User: The target is a bacterial DUF433 domain-containing protein.

Target sequence: MQLVSRSPDIMSGTPCFAGTRVPVKHLFDYLENGSTLEDFLQDFPAIDRERAVAVLEAARLHLIADAAAA

Starting minibinder: GLIEQLKRVKKALEEVRESGDPEAHERVKKALQDFARRLARSVYGSDDASARQYEAVDLVFKAGKALGAAGAGDKKAIKRIIKDLEEILELLAA

Predicted complex (target, then binder):
Amino acid sequence: MQLVSRSPDIMSGTPCFAGTRVPVKHLFDYLENGSTLEDFLQDFPAIDRERAVAVLEAARLHLIADAAAA
Amino acid sequence: GLIEQLKRVKKALEEVRESGDPEAHERVKKALQDFARRLARSVYGSDDASARQYEAVDLVFKAGKALGAAGAGDKKAIKRIIKDLEEILELLAA
């Protein structure tokens, strides 16, 4: 399952949740602004919990992998 | 609408800047958060949103984060946030 997509025709190539115009960064904007994952899912019902959690997991694994490689 | 809601949030934030009341500060934080979510839903739910509207979403979440970090009575931080809300109003009015 494709999690994130980029297209020059969608948000000028900004990485978005696949099949949507919602930038992946926007999930983090919600969390950083004090909103919850549930708030995000309610506001963008085209994005299911599995995809949002997968994005969070990918960020976590990327950060941990970078630290291990140093 | 959205513009009138943001004007009410801005006015409330100006009052918080004057008073330094922590309970009012918390209420305005929540009001700005609610507005930010409403704007994001409106803009990202539209097929024809403009670059100005996307910029407004980015700026309102920046403003919300700054307000969450500011203490009640931090008049300089609150003044900067009020200026950000004015810029958002200009972006939305275009």

Reply: All structures and outcomes here are computed predictions, untested by experiment.

User: With Glu23Arg, would the binder hold onto the target more firmly?

Reply: No, it is predicted to hold about as firmly as before. Position 23, on binder helix 2, makes no steady target contact with either side chain, which may explain why reversing its charge matters little. The starting design stays.

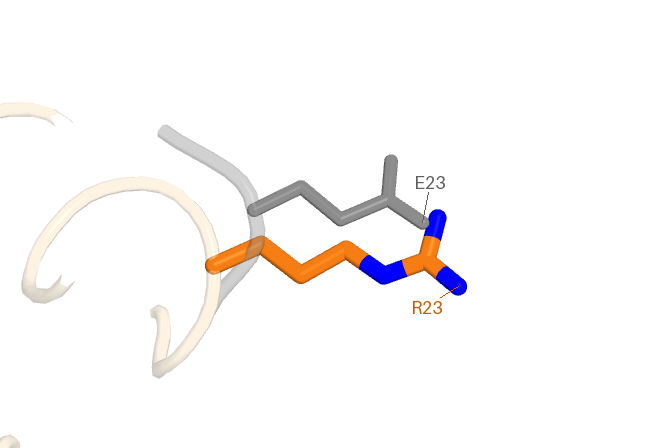
Glu23Arg, with the old side chain gray and the new one orange; target residues, blue in close-ups, are too distant to appear. Dashes in these pictures mark polar contacts in a single prediction; the text follows the consensus of the predictions, so the two can differ.

User: How does Phe61Asn stack up against the starting design?

Reply: Roughly level in predicted binding, so it is not kept. On binder helix 3, Phe61 rests against the target's His26, Asp29, Tyr30 and Asn33. Asparagine touches only Asp29, but hydrogen-bonds to it, and binder Lys65 gains a salt bridge to the same residue. New polar contacts may offset the lost packing.

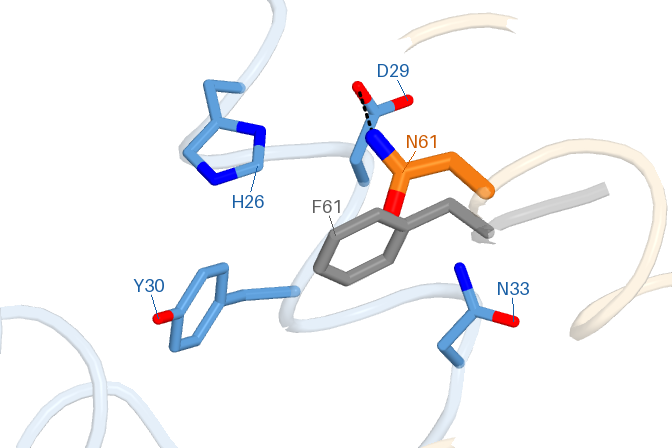
Phe61Asn beside target His26, Asp29, Tyr30 and Asn33.

User: How does Phe61Leu fare against the target?

Reply: It fares far better in the predictions and becomes the best design so far. Leucine keeps the packing against target His26, Asp29 and Tyr30, while its backbone hydrogen-bonds to target Asn33. Binder Arg37 also gains contacts with target Gln42 and Asp43. A hydrophobic side chain smaller than the ring may let the helices settle more snugly.

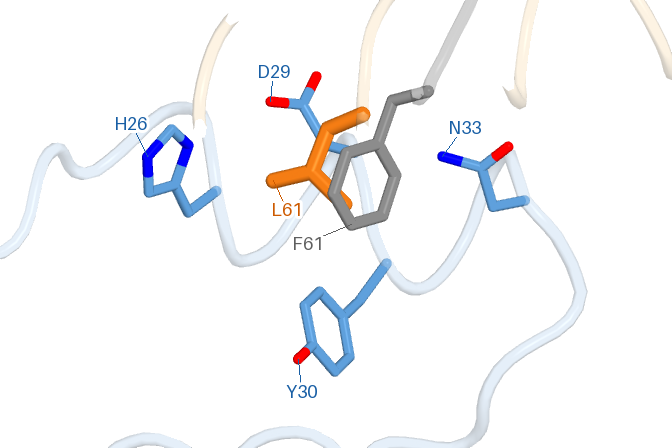
Phe61Leu with target His26, Asp29, Tyr30 and Asn33.

User: On that design, is Tyr54Ile harmful or helpful?

Reply: Neither, the predictions suggest, so Tyr54 stays. At this helix 3 position, both side chains lie against target Met11 and Arg21. That contact apparently does not require an aromatic ring.

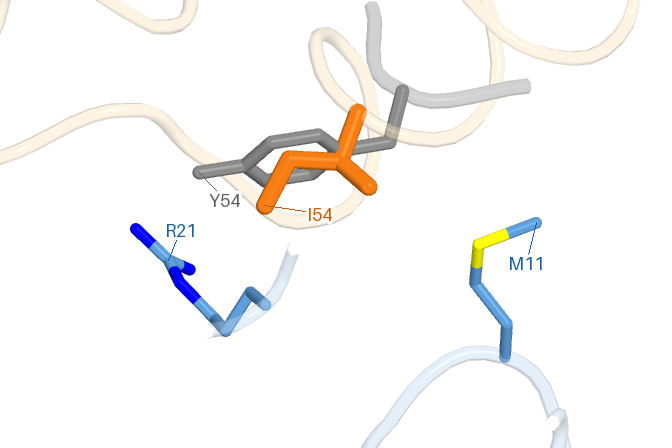
Tyr54Ile beside target Met11 and Arg21.

User: Would you call the Tyr54Phe design a stronger or weaker binder?

Reply: Neither; its modelled binding is comparable, and the swap is set aside. Phenylalanine lacks tyrosine's hydroxyl but still meets target Met11 and Arg21, suggesting that the hydroxyl adds little here.

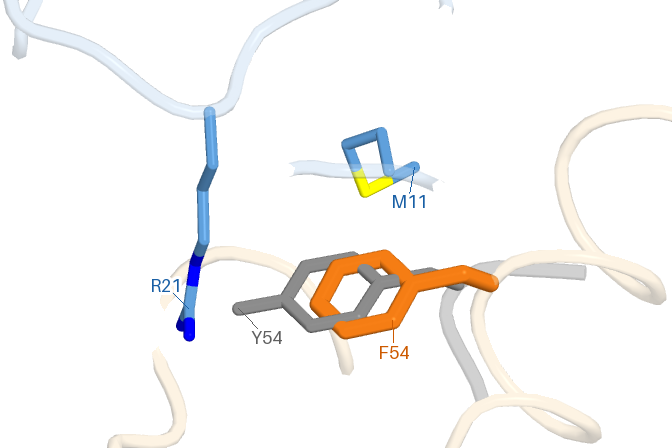
Tyr54Phe with target Met11 and Arg21.

User: Would Leu61Val give the binder a firmer hold?

Reply: No, the predicted hold is far less firm. Valine still touches target His26, Asp29 and Tyr30, but the backbone hydrogen bond to target Asn33 disappears, and binder Tyr44 leaves target Pro23 and His26. Being shorter and branched next to the backbone, valine probably fills this site less well. Leucine stays.

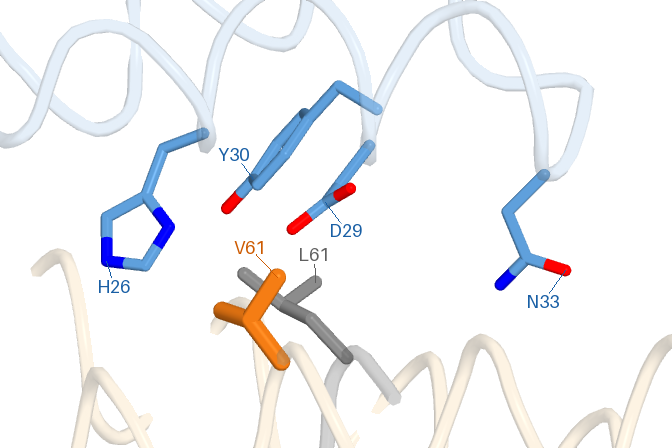
Leu61Val among target His26, Asp29, Tyr30 and Asn33.

User: How does Gly64Tyr stack up against the best design so far?

Reply: Behind it in predicted binding, so glycine remains. Gly64, on binder helix 3, only grazes target Asn33. Tyrosine presses against that residue, but binder Gln33 loses its hydrogen bond to the same residue's backbone, and binder Tyr44 loses contact with target Pro23 and His26. The added bulk may nudge the binder out of place.

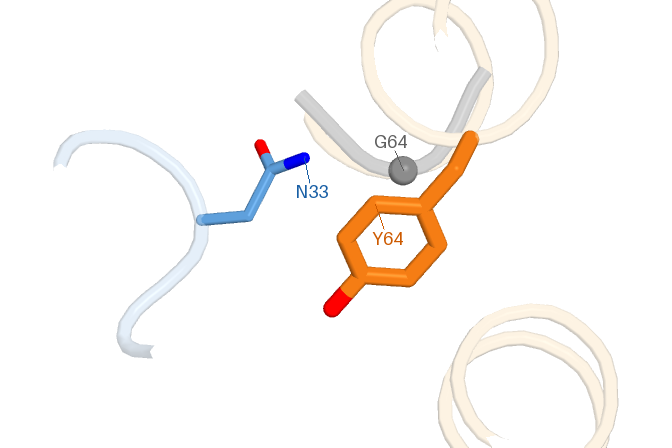
Gly64Tyr next to target Asn33.

User: Briefly, how does Asp58Pro fare?

Reply: It fares far worse in the predictions and is dropped. Asp58, on binder helix 3, forms a salt bridge with target Lys25. With proline, the binder cannot be placed reliably, so its contacts are unknown. Proline removes the charge and tends to disrupt helices, and either could contribute.

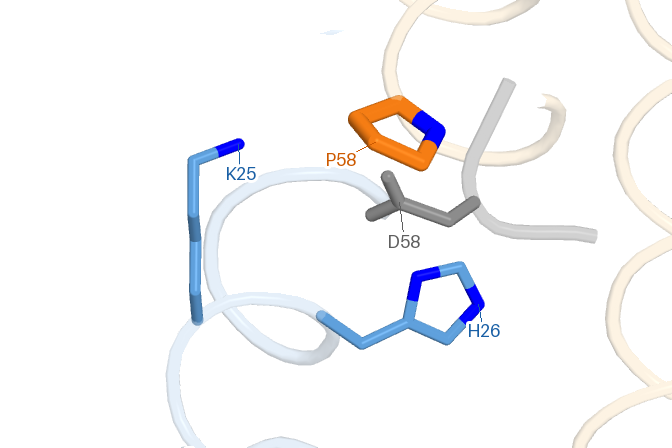
Asp58Pro with target Lys25 and His26.

User: Is Ala40Gly harmful or helpful?

Reply: Harmful, going by the predictions. Ala40, on binder helix 2, rests its methyl group against target Phe44, whereas glycine makes no lasting contact. Losing this small hydrophobic contact may matter, as may glycine's tendency to loosen a helix. Alanine stays.

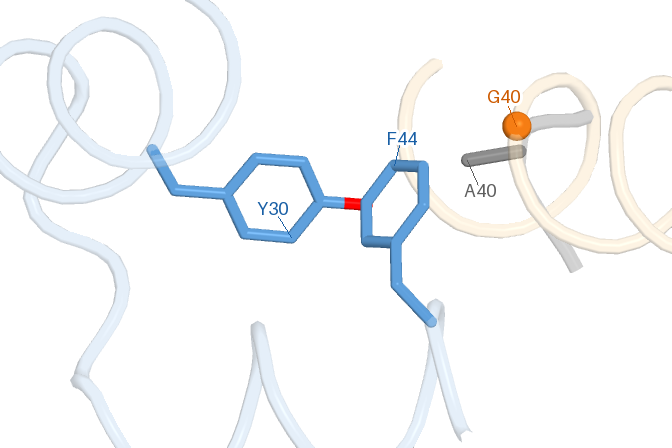
Ala40Gly near target Tyr30 and Phe44.

User: Would Gln33Ser make a stronger or weaker binder?

Reply: Neither; expected binding is comparable, so glutamine stays. Gln33, on binder helix 2, hydrogen-bonds to target Ser35 and the backbone of target Asn33. The shorter serine only brushes Ser35, so those bonds seem to bring little net benefit.

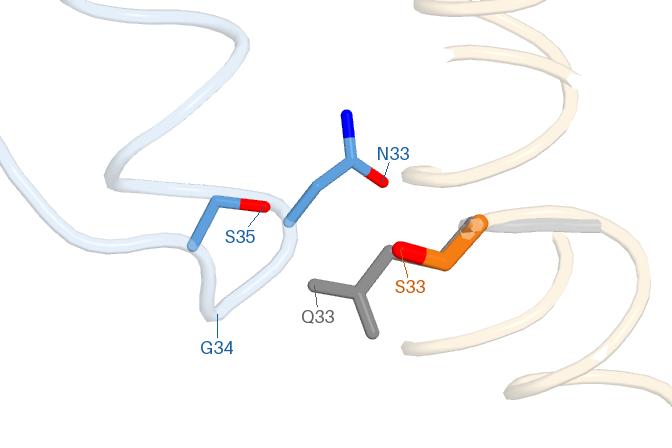
Binder Gln33Ser beside target Asn33, Gly34 and Ser35.

User: With Leu61Tyr, would the binder grip more firmly?

Reply: No, far less firmly, as modelled, and leucine is retained. Tyrosine contacts target His26, Asp29, Tyr30 and Asn33, as phenylalanine does. The backbone hydrogen bond to Asn33 goes, and binder Arg37 loses its hydrogen bond to target Gln42 and its packing against target Asp43. A large ring here seems to seat the binder less favorably.

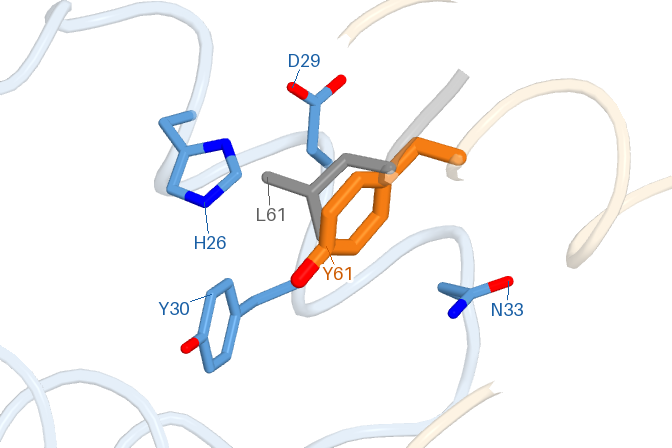
Leu61Tyr among target His26, Asp29, Tyr30 and Asn33.

User: How does Arg41His compare with the best design so far?

Reply: Roughly level in computed binding, and it is not carried forward. Arg41, on binder helix 2, forms a salt bridge with target Asp43. Histidine gives up the bridge but still touches Asp43 and hydrogen-bonds to the backbone of target Gln42, which may compensate.

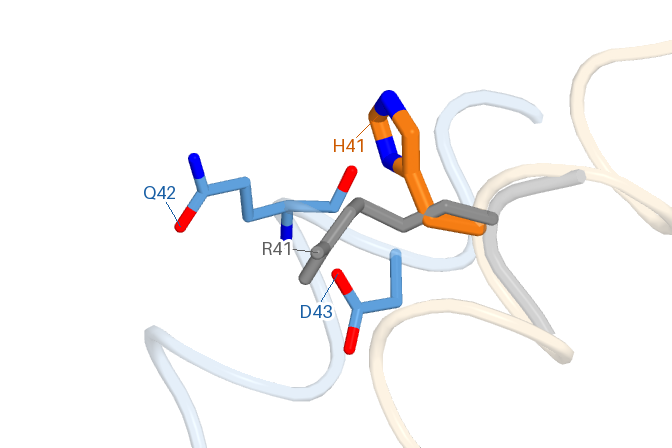
Arg41His beside target Gln42 and Asp43.

User: How does Gln33Asn fare?

Reply: It is predicted to fare better and becomes the best design so far, with Leu61 retained. The binder's new Asn33 keeps the hydrogen bond to target Ser35 and loses the one to the backbone of target Asn33. A shorter amide may be easier to hold in position, but the contacts alone do not explain the gain.

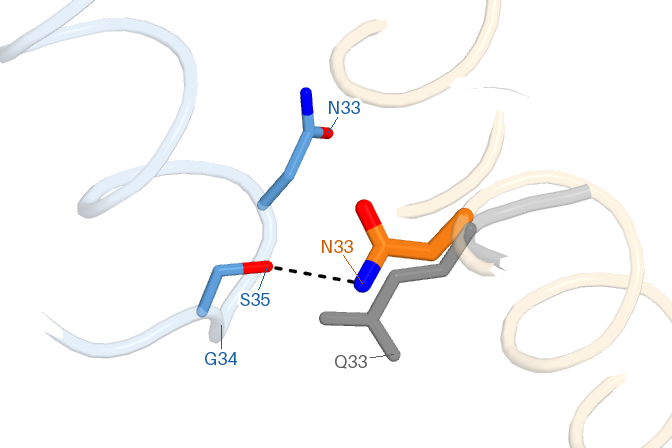
Binder Gln33Asn with target Asn33, Gly34 and Ser35.

User: On that design, is Asp58Met harmful or helpful?

Reply: Harmful, according to the predictions, so aspartate stays. Binder Asp58 touches target His26 and pairs with target Lys25, though it sits near the negative target Asp29. Methionine lies against target Met11 and His26 but cannot form the salt bridge. The charge pair appears to be worth more than the hydrophobic packing that replaces it.

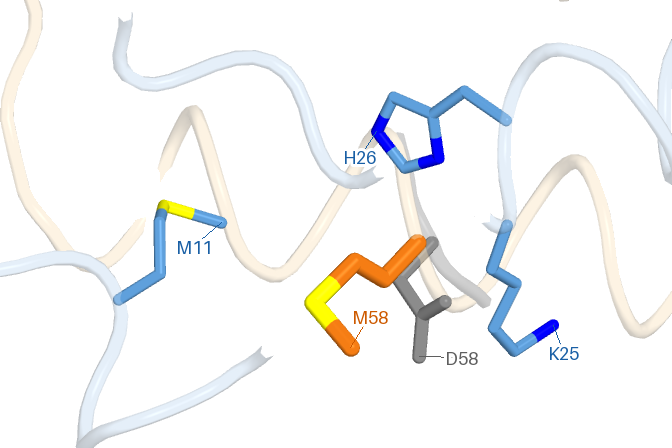
Asp58Met near target Met11, Lys25 and His26.

User: Would you call the Ala36Trp design stronger or weaker?

Reply: Far weaker in predicted binding, and it is dropped. Ala36, on binder helix 2, scarcely reaches target Tyr30. Tryptophan lies against target His26, Asp29 and Tyr30, the patch that binder Leu61 already uses. Binder Asn33 and Arg37 lose their hydrogen bonds to target Ser35 and Gln42, respectively, which suggests that crowding disturbs the neighboring contacts.

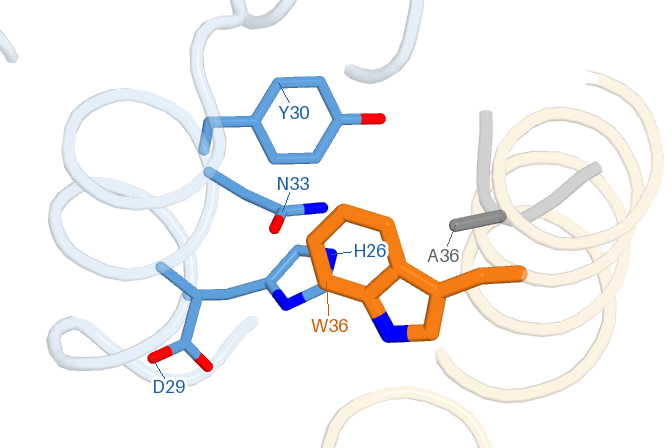
Ala36Trp with target His26, Asp29, Tyr30 and Asn33.

User: Would Arg37Glu make the binder hold on more firmly?

Reply: No, it is expected to hold far less firmly. Arg37, on binder helix 2, lies against target Tyr30, forms salt bridges with target Asp39 and Asp43, and hydrogen-bonds to target Gln42. The glutamate design has no dependable placement, plausibly because those aspartates repel its negative charge. Arginine stays.

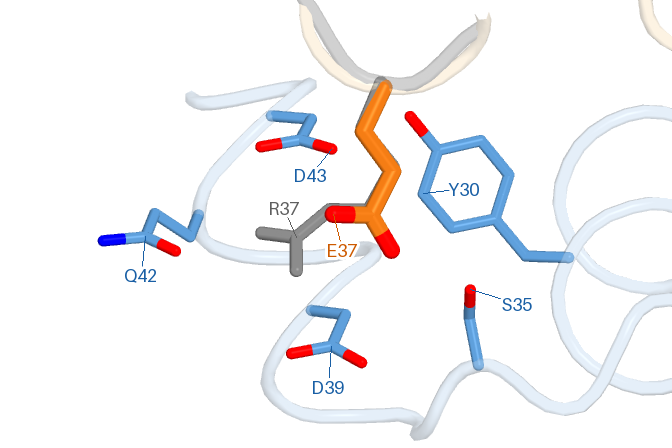
Arg37Glu, overlaid on the earlier design's pose, with target Tyr30, Asp39, Gln42 and Asp43.

User: How does Arg41Lys with Leu61Ala stack up against the best design so far?

Reply: Far behind it in predicted binding, so neither swap is kept. Lysine preserves the salt bridge to target Asp43 and adds contact with target Phe44. Alanine keeps the backbone hydrogen bond to target Asn33 and still touches target Asp29, but no longer reaches target His26 or Tyr30. That lost packing is a plausible cause, although the two swaps' effects cannot be separated.

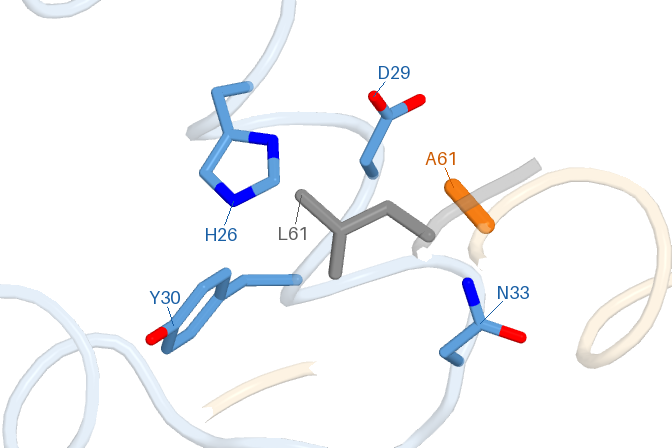
Leu61Ala beside target His26, Asp29, Tyr30 and Asn33.

User: Briefly, how does Tyr54Asp with Lys62Glu fare?

Reply: It fares better in the predictions, and both swaps join the best design so far. Binder Tyr54 touches target Met11 and Arg21 and hydrogen-bonds to the latter; aspartate keeps the Met11 contact and forms a salt bridge with Arg21. Also on helix 3, binder Lys62 sits near the positive target Lys25, and glutamate turns that into a salt bridge, despite lying near target Asp29. Binder Val43 and Tyr44 gain hydrogen bonds with target Arg21 too. Better charge matching probably helps, but neither swap can take the credit alone.

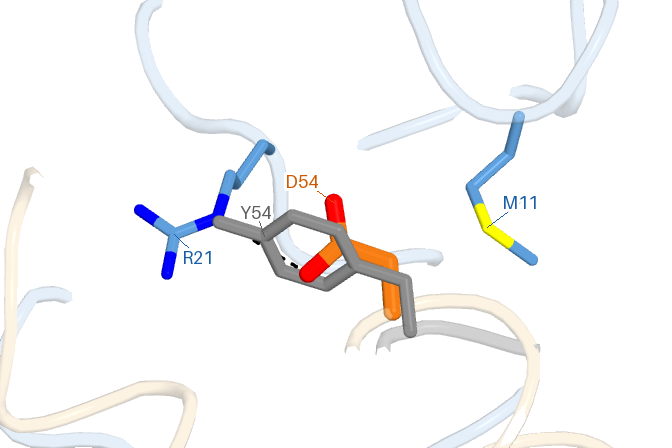
Tyr54Asp with target Met11 and Arg21.

User: Is Arg37Leu together with Asp54His harmful or helpful?

Reply: Very harmful, by prediction, and both are dropped. Leucine cannot make Arg37's salt bridges to target Asp39 and Asp43, and histidine removes the negative charge facing target Arg21. No trustworthy placement emerges, so new contacts cannot be described. Either loss, or both, may be responsible.

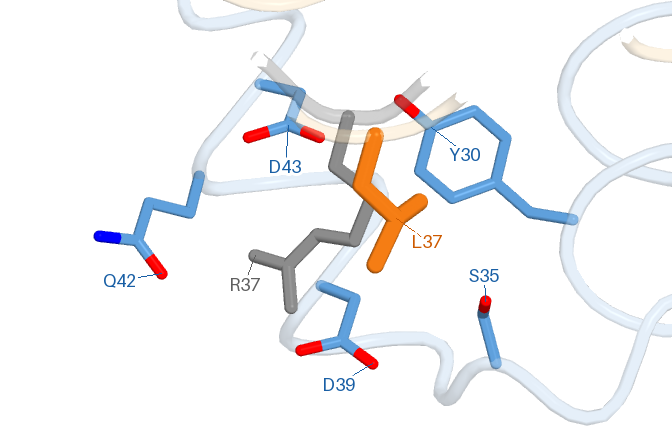
Arg37Leu with target Tyr30, Asp39, Gln42 and Asp43.

User: Which design is best overall?

Reply: The one carrying Gln33Asn, Tyr54Asp, Phe61Leu and Lys62Glu. It is predicted to bind far better than the starting design, and its interface is modelled with confidence.

Final sequence: GLIEQLKRVKKALEEVRESGDPEAHERVKKALNDFARRLARSVYGSDDASARQDEAVDLVLEAGKALGAAGAGDKKAIKRIIKDLEEILELLAA

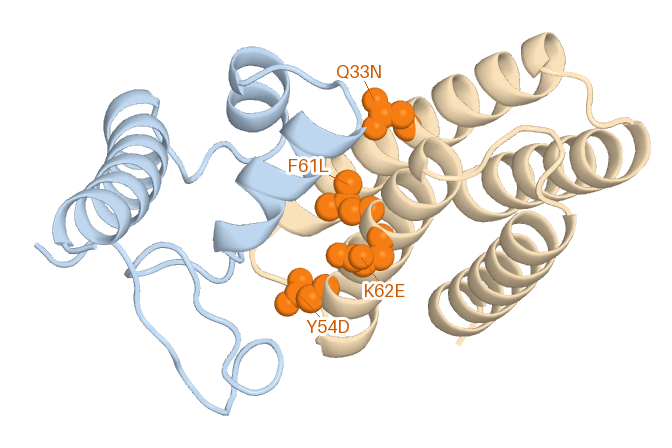
The whole final complex, with the target pale blue, the binder pale orange and side chains that differ from the start as orange spheres.

User: What does this target want from a binder?

Reply: The predictions favor a closely fitted hydrophobic contact flanked by complementary charges, presented by binder helices 2 and 3. At binder position 61, leucine suits the patch formed by target His26, Asp29 and Tyr30 much better than phenylalanine, tyrosine, valine or asparagine.

On helix 2, they favor arginine at 37, facing target Asp39 and Asp43, alanine at 40 against target Phe44, and asparagine at 33 beside target Ser35. Binder position 41, next to target Asp43, accepts arginine or histidine.

On helix 3, they favor acidic side chains facing the target's basic ones: Asp58 toward target Lys25 and, assessed only as a pair, Asp54 and Glu62 toward target Arg21 and Lys25. Tyrosine, phenylalanine and isoleucine perform about alike at binder position 54.

The predictions argue against bulky aromatics at binder positions 36 and 64, glycine at 40, proline or methionine at 58, and a negative charge at 37. Added packing tends not to pay when it displaces an existing salt bridge or disturbs the contacts around it.